Interviewer: The target is the exosporium leader peptide from Bacillales, possibly a single domain of it: MPIQLLDMRLSVHMPMRASDSEPIDISEPLLIGDIGLQTIPALGTVNVTDVRVWLSGTVSLLRPATTEAAPSSMTLLIERDGSGTPGSGTIIYEQLVDPGNLSFNMFPISLTAGDTPPATVVNQGLIRYTLYIVSPGENSLLLSGPVSFSGIAVAGSG

The starting design is a 63-residue minibinder: GRVVVVRERDYRRGGRYFPDISITPADLDPRDPEAVRRFVARLDAQDDSGDFTEAVVTSVYEV

Modelled complex:
Amino acid sequence: MPIQLLDMRLSVHMPMRASDSEPIDISEPLLIGDIGLQTIPALGTVNVTDVRVWLSGTVSLLRPATTEAAPSSMTLLIERDGSGTPGSGTIIYEQLVDPGNLSFNMFPISLTAGDTPPATVVNQGLIRYTLYIVSPGENSLLLSGPVSFSGIAVAGSG
Amino acid sequence: GRVVVVRERDYRRGGRYFPDISITPADLDPRDPEAVRRFVARLDAQDDSGDFTEAVVTSVYEV
């Protein structure tokens, strides 16, 4: 059985360039990506037990030149079937980002994650993935473009 | 036949609009407009009930 593409979703949360958006404070948890992947083509087939999801994203951060405060760490978090608040879904990706001694004003973070949802989740017909940036408190870093989040769902054992 | 259905729409979040592109494979006759319409309606019904305020552009490509 060949590999079956189920769905591909691309969502741009912030514009492609930093200059195209107002920077956003990240001292409170933020929902920064939200996609749904259709699984309808697999429903009613044996492929519902053999679904794999590939997720990718870019999160770009800005250190304002006008602040003396050191940047703080943060967590990039992806949840399956969450409601848009951290902790509302199943965690499938959790990455600590420590900015350390940054010497530049802007830095991108790329992420890649995978998920193998159970048939009960696949049988819903849509799998929702939400991406958050979560700071433990006050953070001098700001979220600035680009910010994007995408996914691909496939099925089949080949 | 084998096709991909591409839906392009603007998604509203916090009063701003963002591109939202979905590419979904299907096995249907692209020259049968009712089959295309039915499949797209099924996808739209399954998507979230979010605040889509822009027209949906749908394209169908044979593969």

What is the site like?

Designer: It is mostly strands: target Leu5 to His13, Leu30 to Gly36, Gln38, Leu126 and Arg128. Target Ile40, Asn123 and Gln124 contribute from helices, and Ile24, Leu43 and Gly125 from loops. Every structure and every effect on binding here comes from computation rather than experiment.

Interviewer: Take Arg42→Val with Gln46→His, in the binder's helix. Should I prioritize this variant?

Designer: The starting design has no reliable pose, so neither old residue has known contacts. Deprioritize it, as predicted binding falls. The variant has no reliable pose either, so contacts cannot explain why.

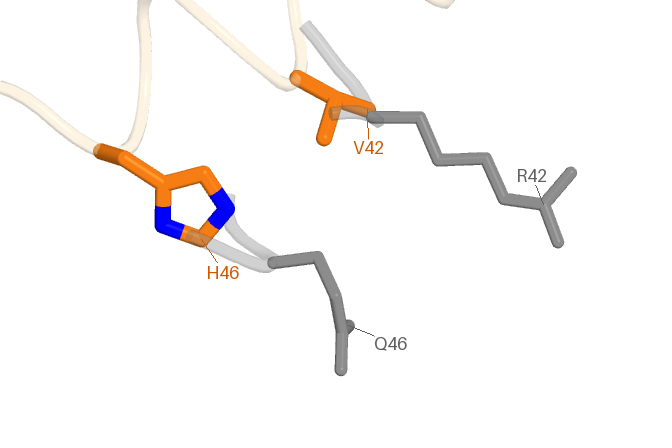
Gln46→His and Arg42→Val, with the old binder laid onto the new pose, old side chains gray and new ones orange; target residues, otherwise blue, are too distant to draw. Throughout, dashed lines are the polar contacts of just the one model drawn; the discussion ignores those that don't recur across predictions.

Interviewer: Asp20→Leu and Ile21→Leu alter the binder's second strand, again with no known contacts. Better, worse or tie?

Designer: Worse, by prediction. The placement remains uncertain and offers no explanation. The starting design stays the running best.

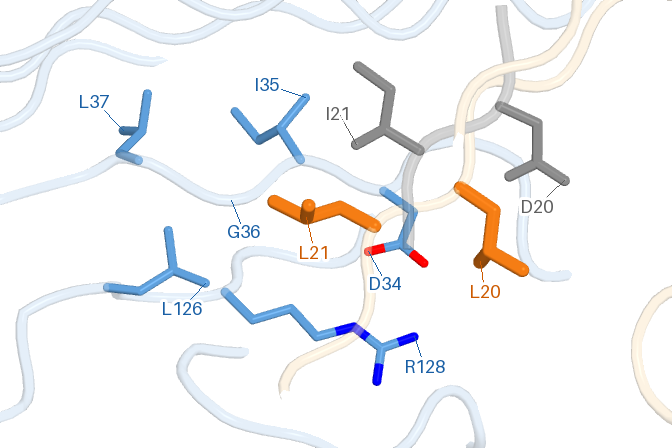
Ile21→Leu and Asp20→Leu, with the old binder laid onto the new pose, near target Asp34, Ile35, Leu126 and Arg128.

Interviewer: Is Pro19→Ser in that strand, with Gln46→Arg in the helix, bad news for binding?

Designer: Neither old residue has an assignable partner. It's good news: predicted binding rises greatly, making this the running best. Ser19 forms a backbone-to-backbone hydrogen bond with target Val12, and Arg46 rests against target Ile40 and Gly125. Proline has no backbone NH, so removing it may permit strand pairing, while arginine's long stem can cover a nonpolar surface. Either substitution could be responsible.

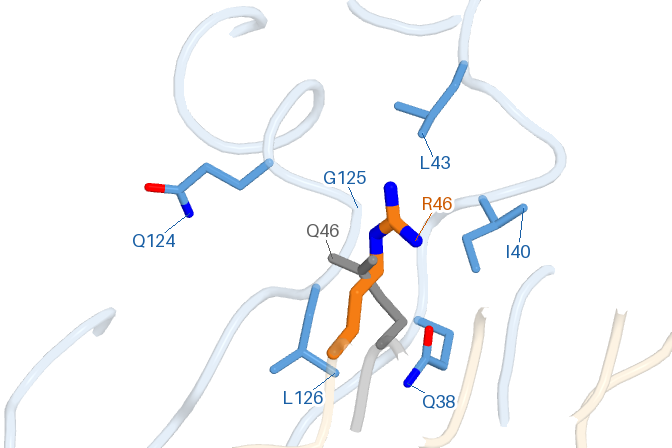
Gln46→Arg beside target Gln38, Ile40, Gln124 and Gly125.

Interviewer: Tyr11, in the binder's first strand, hydrogen-bonds to the backbone of target Asp34. Does Tyr11→Asn, with Ser19→Thr and Arg46→Val at the contacts you just described, render the binder less effective?

Designer: Yes, far less in the model, and it has no dependable pose. Valine may be too short to reach target Ile40, but the three effects cannot be separated.

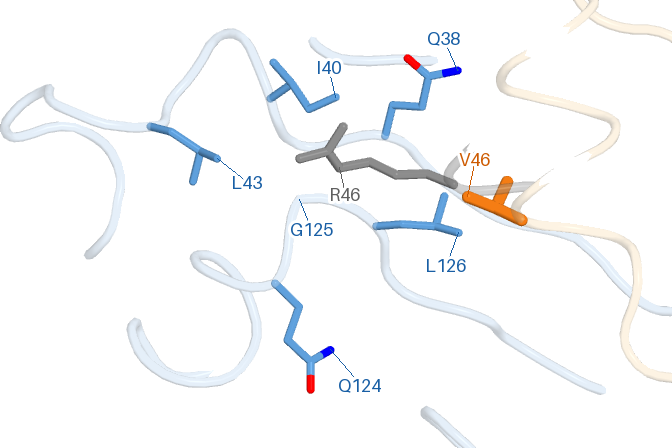
Arg46→Val beside target Gln38, Ile40, Gln124 and Gly125.

Interviewer: Binder Arg9 sits near target Arg9. Binder Arg16 hydrogen-bonds to target His13 and the Leu31 backbone, and touches target His13 and Leu30. Should I prioritize Arg9→Asn with Arg16→Leu?

Designer: No, predicted binding falls sharply and the placement becomes uncertain. Leucine's side chain cannot make those hydrogen bonds, which may outweigh any relief of charge repulsion.

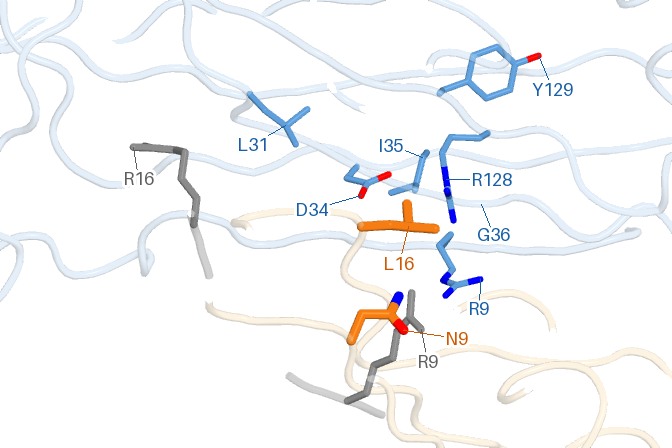
Arg16→Leu and Arg9→Asn laid onto the earlier pose, with target Arg9, Leu31, Asp34 and Arg128.

Interviewer: Binder Asp20 forms a salt bridge with target Arg9, and binder Arg42 leans on target Ile40. How would you tag Asp20→Ile with Arg42→Lys?

Designer: Far worse, as modelled, with no settled pose. Position 20 may prefer a polar side chain beside that target arginine, though lysine could contribute to the loss.

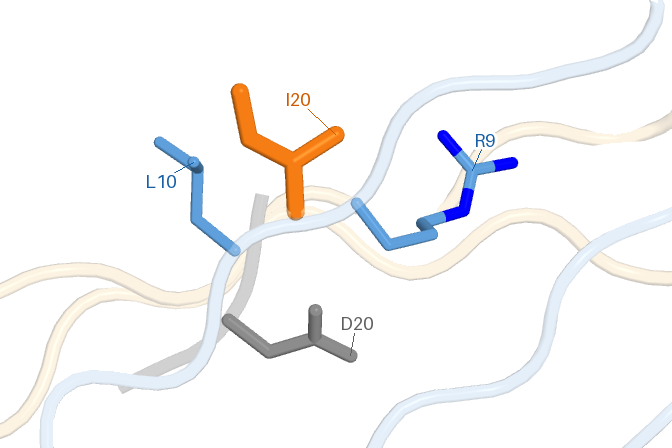
Asp20→Ile beside target Arg9 and Leu10.

Interviewer: Asp20→Leu replaces the same bridging residue, and Ser49→Ala changes a helix position with no stable target contact. Bad news?

Designer: Yes, predicted binding suffers badly, and no clear pose emerges. Again, a hydrocarbon side chain may suit the polar surroundings of position 20 poorly.

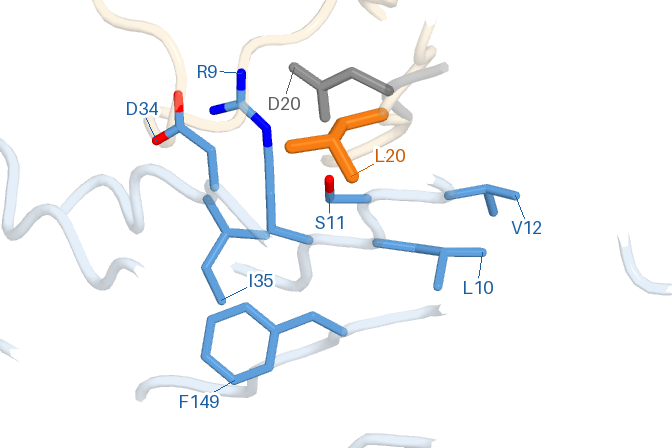
Asp20→Leu laid onto the earlier pose, with target Arg9, Ser11 and Asp34.

Interviewer: Tyr11→His and Asp20→Phe change the partners of target Asp34 and Arg9. Is the binder less effective?

Designer: Yes, it is predicted to be far less effective and cannot be placed reliably. Phenylalanine puts another nonpolar group at position 20, while histidine offers less surface than tyrosine. Either might hurt.

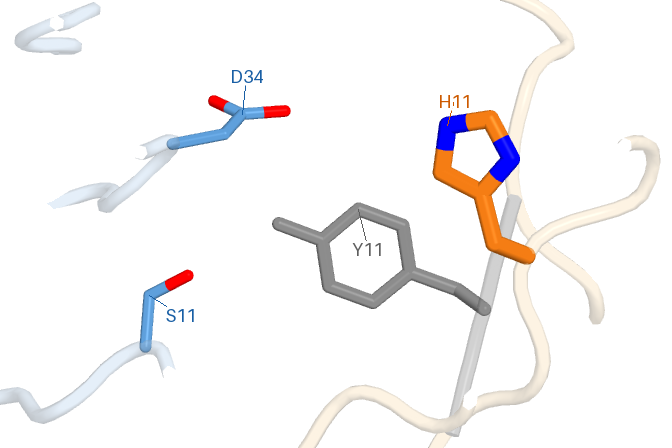
Tyr11→His laid onto the earlier pose, with target Ser11 and Asp34.

Interviewer: Binder Ser19 and Ile21 pair with the backbones of target Val12 and Leu10, and Ile21 also nestles against that leucine. Should Ser19→Gln with Ile21→Leu be a priority?

Designer: No, computed binding drops steeply, leaving no trustworthy pose. Isoleucine branches next to the backbone and favors strands, so leucine may support the pairing less well. This variant alone cannot assign blame.

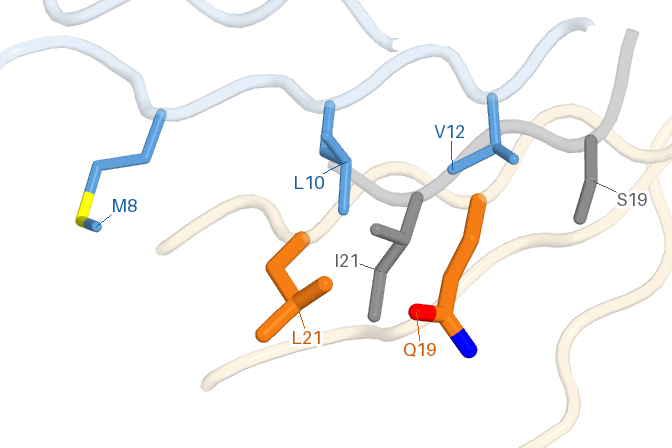
Ile21→Leu and Ser19→Gln laid onto the earlier pose, with target Met8, Leu10 and Val12.

Interviewer: Tyr11→Thr changes the residue bonded to target Asp34, and Ser49→Glu one with no regular partner. Better, worse or tie?

Designer: Much worse in prediction, with the pose unresolved. Perhaps a small polar residue covers target Asp34 poorly, although the added negative charge could matter too.

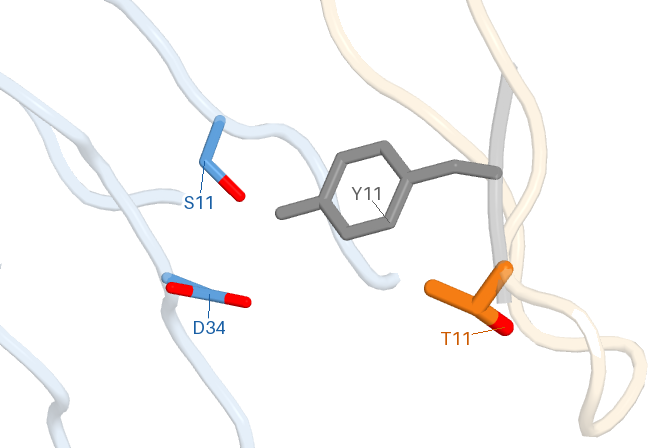
Tyr11→Thr laid onto the earlier pose, with target Ser11 and Asp34.

Interviewer: Binder Arg13 touches target Leu31 and forms a salt bridge with target Asp34, near target Arg128. Binder Phe18 covers target His13 and Leu31 to Gly33. Is Arg13→Glu with Phe18→Thr bad news?

Designer: Yes, expected binding suffers greatly, and no firm pose remains. Glutamate could repel target Asp34, and threonine probably cannot replace the ring's broad contact.

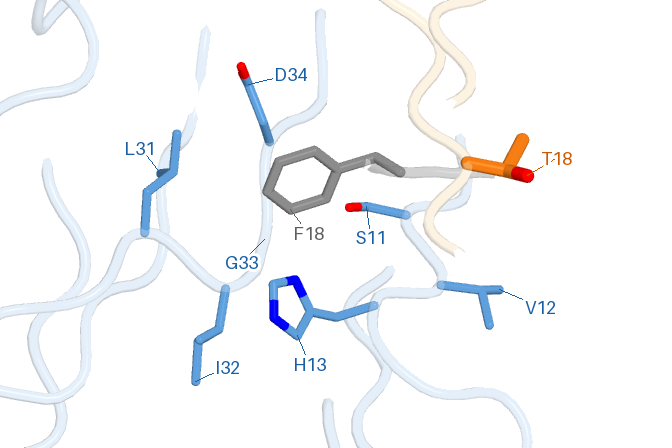
Phe18→Thr beside target His13, Leu31, Ile32 and Gly33.

Interviewer: Does Ser19→Gln, opposite target Val12, with Ser49→Asp at the unengaged helix position, make the binder less effective?

Designer: No, it is predicted to be about equally effective, and the running best stays. Gln19 keeps the backbone bond to target Val12, and Asp49 finds no lasting partner. Since glutamine is tolerated here, Ile21→Leu looks the likelier cause of the loss when it accompanies Ser19→Gln.

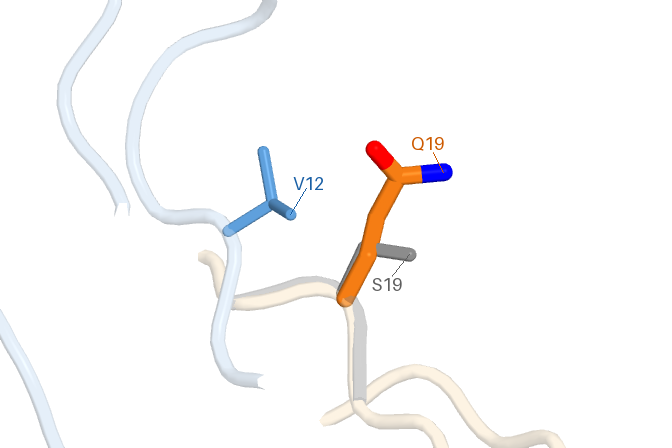
Ser19→Gln beside target Val12.

Interviewer: Binder Arg7 lies near target Arg9, Ser19 pairs with target Val12, and Arg46 meets target Ile40 and Gly125. Should I prioritize Arg7→Gln, Ser19→Phe and Arg46→Ser together?

Designer: No, modelled binding falls a long way, without a definite pose. As with valine, shortening position 46 may forfeit useful packing, but neither variant isolates that change.

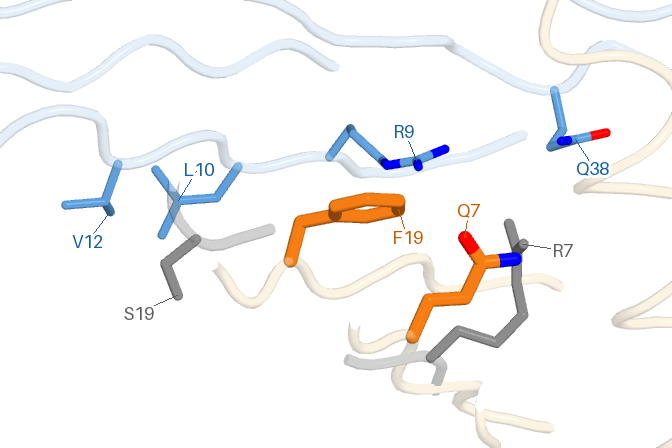
Ser19→Phe and Arg7→Gln laid onto the earlier pose, with target Arg9, Leu10, Val12 and Gln38.

Interviewer: Asp20→Gln replaces the salt-bridge partner of target Arg9, and Arg42→Glu a neighbor of target Ile40. Your tag?

Designer: Better, by prediction, and it becomes the running best. Gln20 lies against target Arg9 and hydrogen-bonds both to it and to the target Asp34 backbone. Glu42 has no persistent contact. Binder Arg16 gains a salt bridge with target Glu22 but loses its packing against target His13, and Arg46 leaves target Gly125. An amide both donates and accepts hydrogen bonds, so linking two target strands may more than replace the old salt bridge, though Glu42 could share the credit.

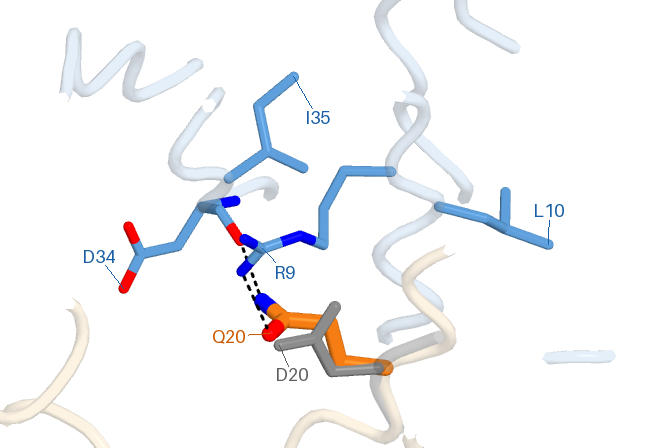
Asp20→Gln beside target Arg9, Leu10, Asp34 and Ile35.

Interviewer: Binder Tyr11 now touches and hydrogen-bonds to target Asp34, the Tyr17 backbone bonds to target His13, and Asp51, in a binder loop, has no stable contact. Are Tyr11→Ile, Tyr17→Arg and Asp51→Gly bad news?

Designer: No, very good news: predicted binding rises greatly, and all three join the running best. Ile11 sits against target Asp34 without the hydrogen bonds, suggesting that packing suffices there. Arg17 only grazes target Val12 and His13, and Gly51 stays unengaged. Binder Arg16, Ile21 and Glu42 gain packing with target His13, Leu10 and Ile40, respectively. Meanwhile Arg16 loses its bridge to target Glu22 and its packing with target Leu31, and Arg13 no longer presses on target Arg128. The gain may reflect a general resettling.

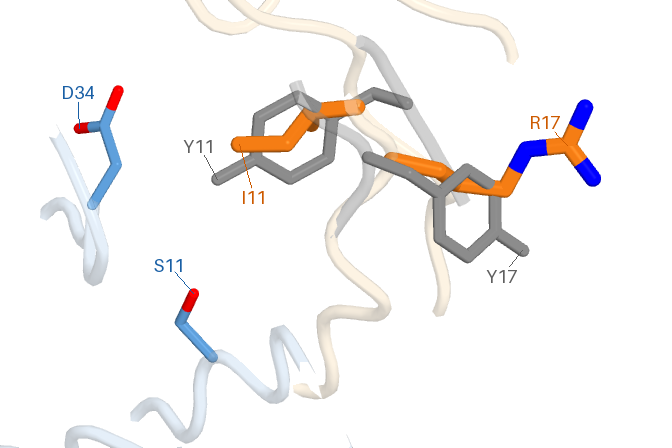
Tyr11→Ile and Tyr17→Arg with target Ser11 and Asp34.

Interviewer: In the binder's helix, Glu42 touches target Ile40, Leu43 meets target Gln38 through packing and a backbone bond, and Asp47 has a salt bridge to target Arg9 and a hydrogen bond to target Gln38. Do Glu42→Tyr, Leu43→Tyr and Asp47→Glu leave it less effective?

Designer: Yes, far less in the model. Yet those contacts persist, Tyr43 adds target Ile40, and Glu47 adds target Leu126. Binder Gln20 and Ser22 gain hydrogen bonds to target Ser11 and Arg9, while Ile21 loses its packing with target Leu10. The extra bulk may shift the fit, but the contacts do not readily explain so large a loss.

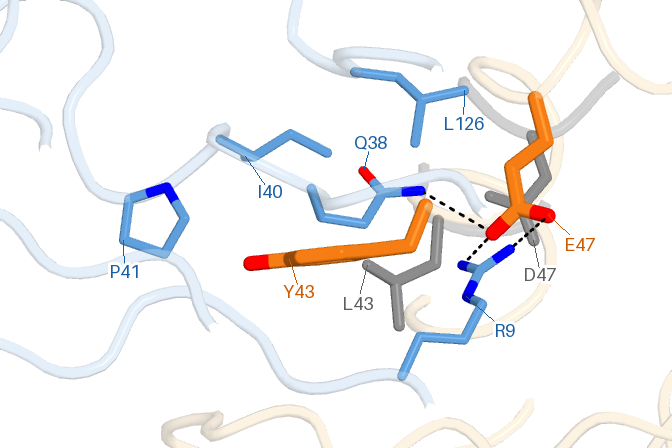
Asp47→Glu and Leu43→Tyr beside target Arg9, Gln38, Ile40 and Leu126.

Interviewer: Binder Gln20 now touches target Ser11 and bonds to the target Asp34 backbone, while Asp47 holds target Arg9 and Gln38. Should I prioritize Gln20→His with Asp47→Ala?

Designer: No, predicted binding falls heavily. His20 preserves both contacts, but Ala47 keeps neither. Binder Leu43 also loses its backbone bond to target Gln38, and Phe52 its packing with target Asp34 and Arg128. Removing the carboxylate is the likelier cause, since it may anchor the helix.

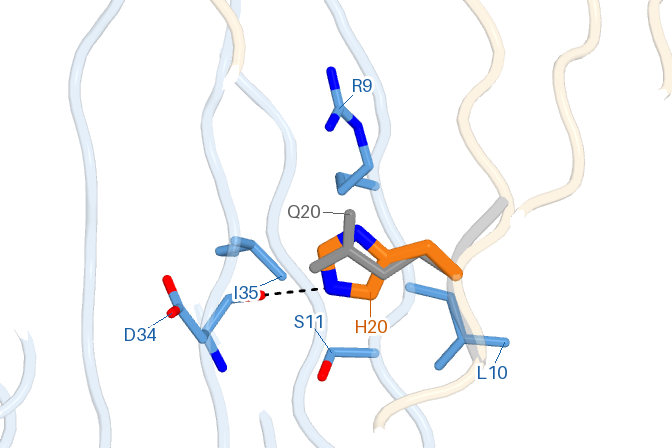
Gln20→His beside target Arg9, Ser11 and Asp34.

Interviewer: Binder Ile21 pairs with and touches target Leu10. Phe52, in the binder's loop, covers target Asp34 to Gly36, Leu126 and Arg128. Is Ile21→Leu with Phe52→Asn better, worse or a tie?

Designer: Worse, as computed. Leu21 keeps the backbone bond but loses the packing, and Asn52 makes no consistent contact. Binder Phe18 picks up target Asp34, apparently too little to offset the lost nonpolar contact.

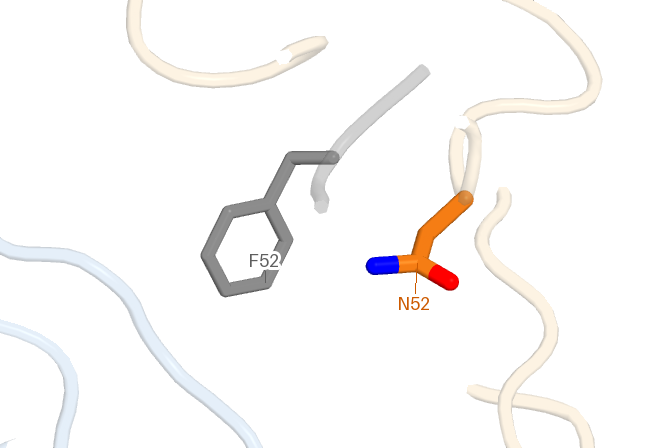
Phe52→Asn, with the old binder laid onto the new pose and no target residue near enough to draw.

Interviewer: Ile21→Lys and Leu43→Ser change the residues lying against target Leu10 and Gln38. Frankly, is that bad news?

Designer: Yes, predicted binding suffers severely. Both keep their backbone bonds but lose their packing. Binder Ile11 and Phe52 also leave target Asp34, and Glu42 leaves target Ile40. Binder Arg16 reaches target Ile24, and binder Gln20 and Ser22 hydrogen-bond to target Ser11 and Arg9, but these gains seem a poor substitute for hydrophobic fit.

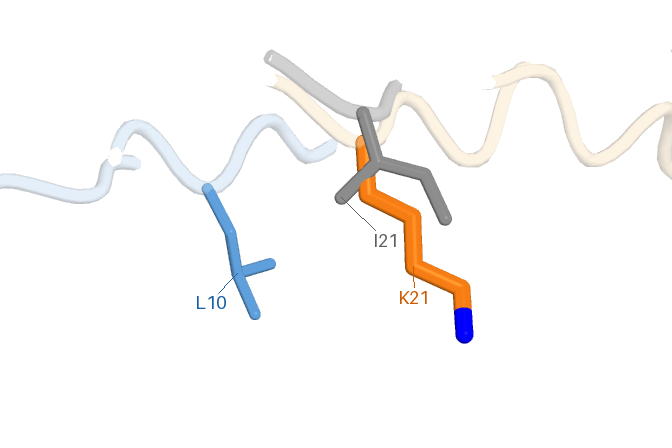
Ile21→Lys beside target Leu10.

Interviewer: Which design is best overall?

Designer: The one carrying Tyr11→Ile, Tyr17→Arg, Pro19→Ser, Asp20→Gln, Arg42→Glu, Gln46→Arg and Asp51→Gly. It has a confidently modelled interface and is predicted to bind far better than the start.

Its sequence is: GRVVVVRERDIRRGGRRFSQISITPADLDPRDPEAVRRFVAELDARDDSGGFTEAVVTSVYEV

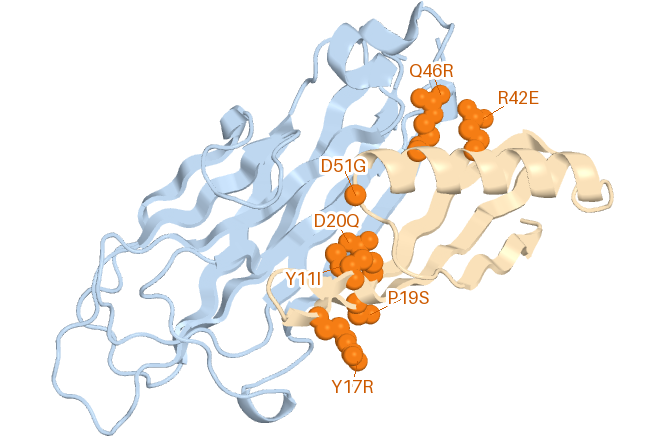
The whole final complex, with the target pale blue, the binder pale orange and side chains that differ from the start as orange spheres.

Interviewer: So what does this target want from a binder?

Designer: The predictions favor a strand whose positions 19, 21 and 23 pair with the backbones of target Val12, Leu10 and Met8. Serine or glutamine serves at 19, isoleucine is preferred at 21, and a polar residue such as glutamine suits 20. Nearby, they favor binder Phe18 and Arg16 against target His13, with binder Ile11 covering target Asp34 and Arg13 forming a salt bridge to it.

In the binder's helix, they favor Leu43 against target Gln38, a long Arg46 over target Ile40, and a short, acidic Asp47 joining target Arg9 and Gln38. The loop supplies an aromatic Phe52 over target Gly36 and Leu126.

They argue against proline at 19, nonpolar residues at 20, smaller polar residues at 11, an acid at 13, a bulkier helix face, and trading hydrophobic packing for polar side chains. Because the substitutions come in groups, each of these preferences remains an inference.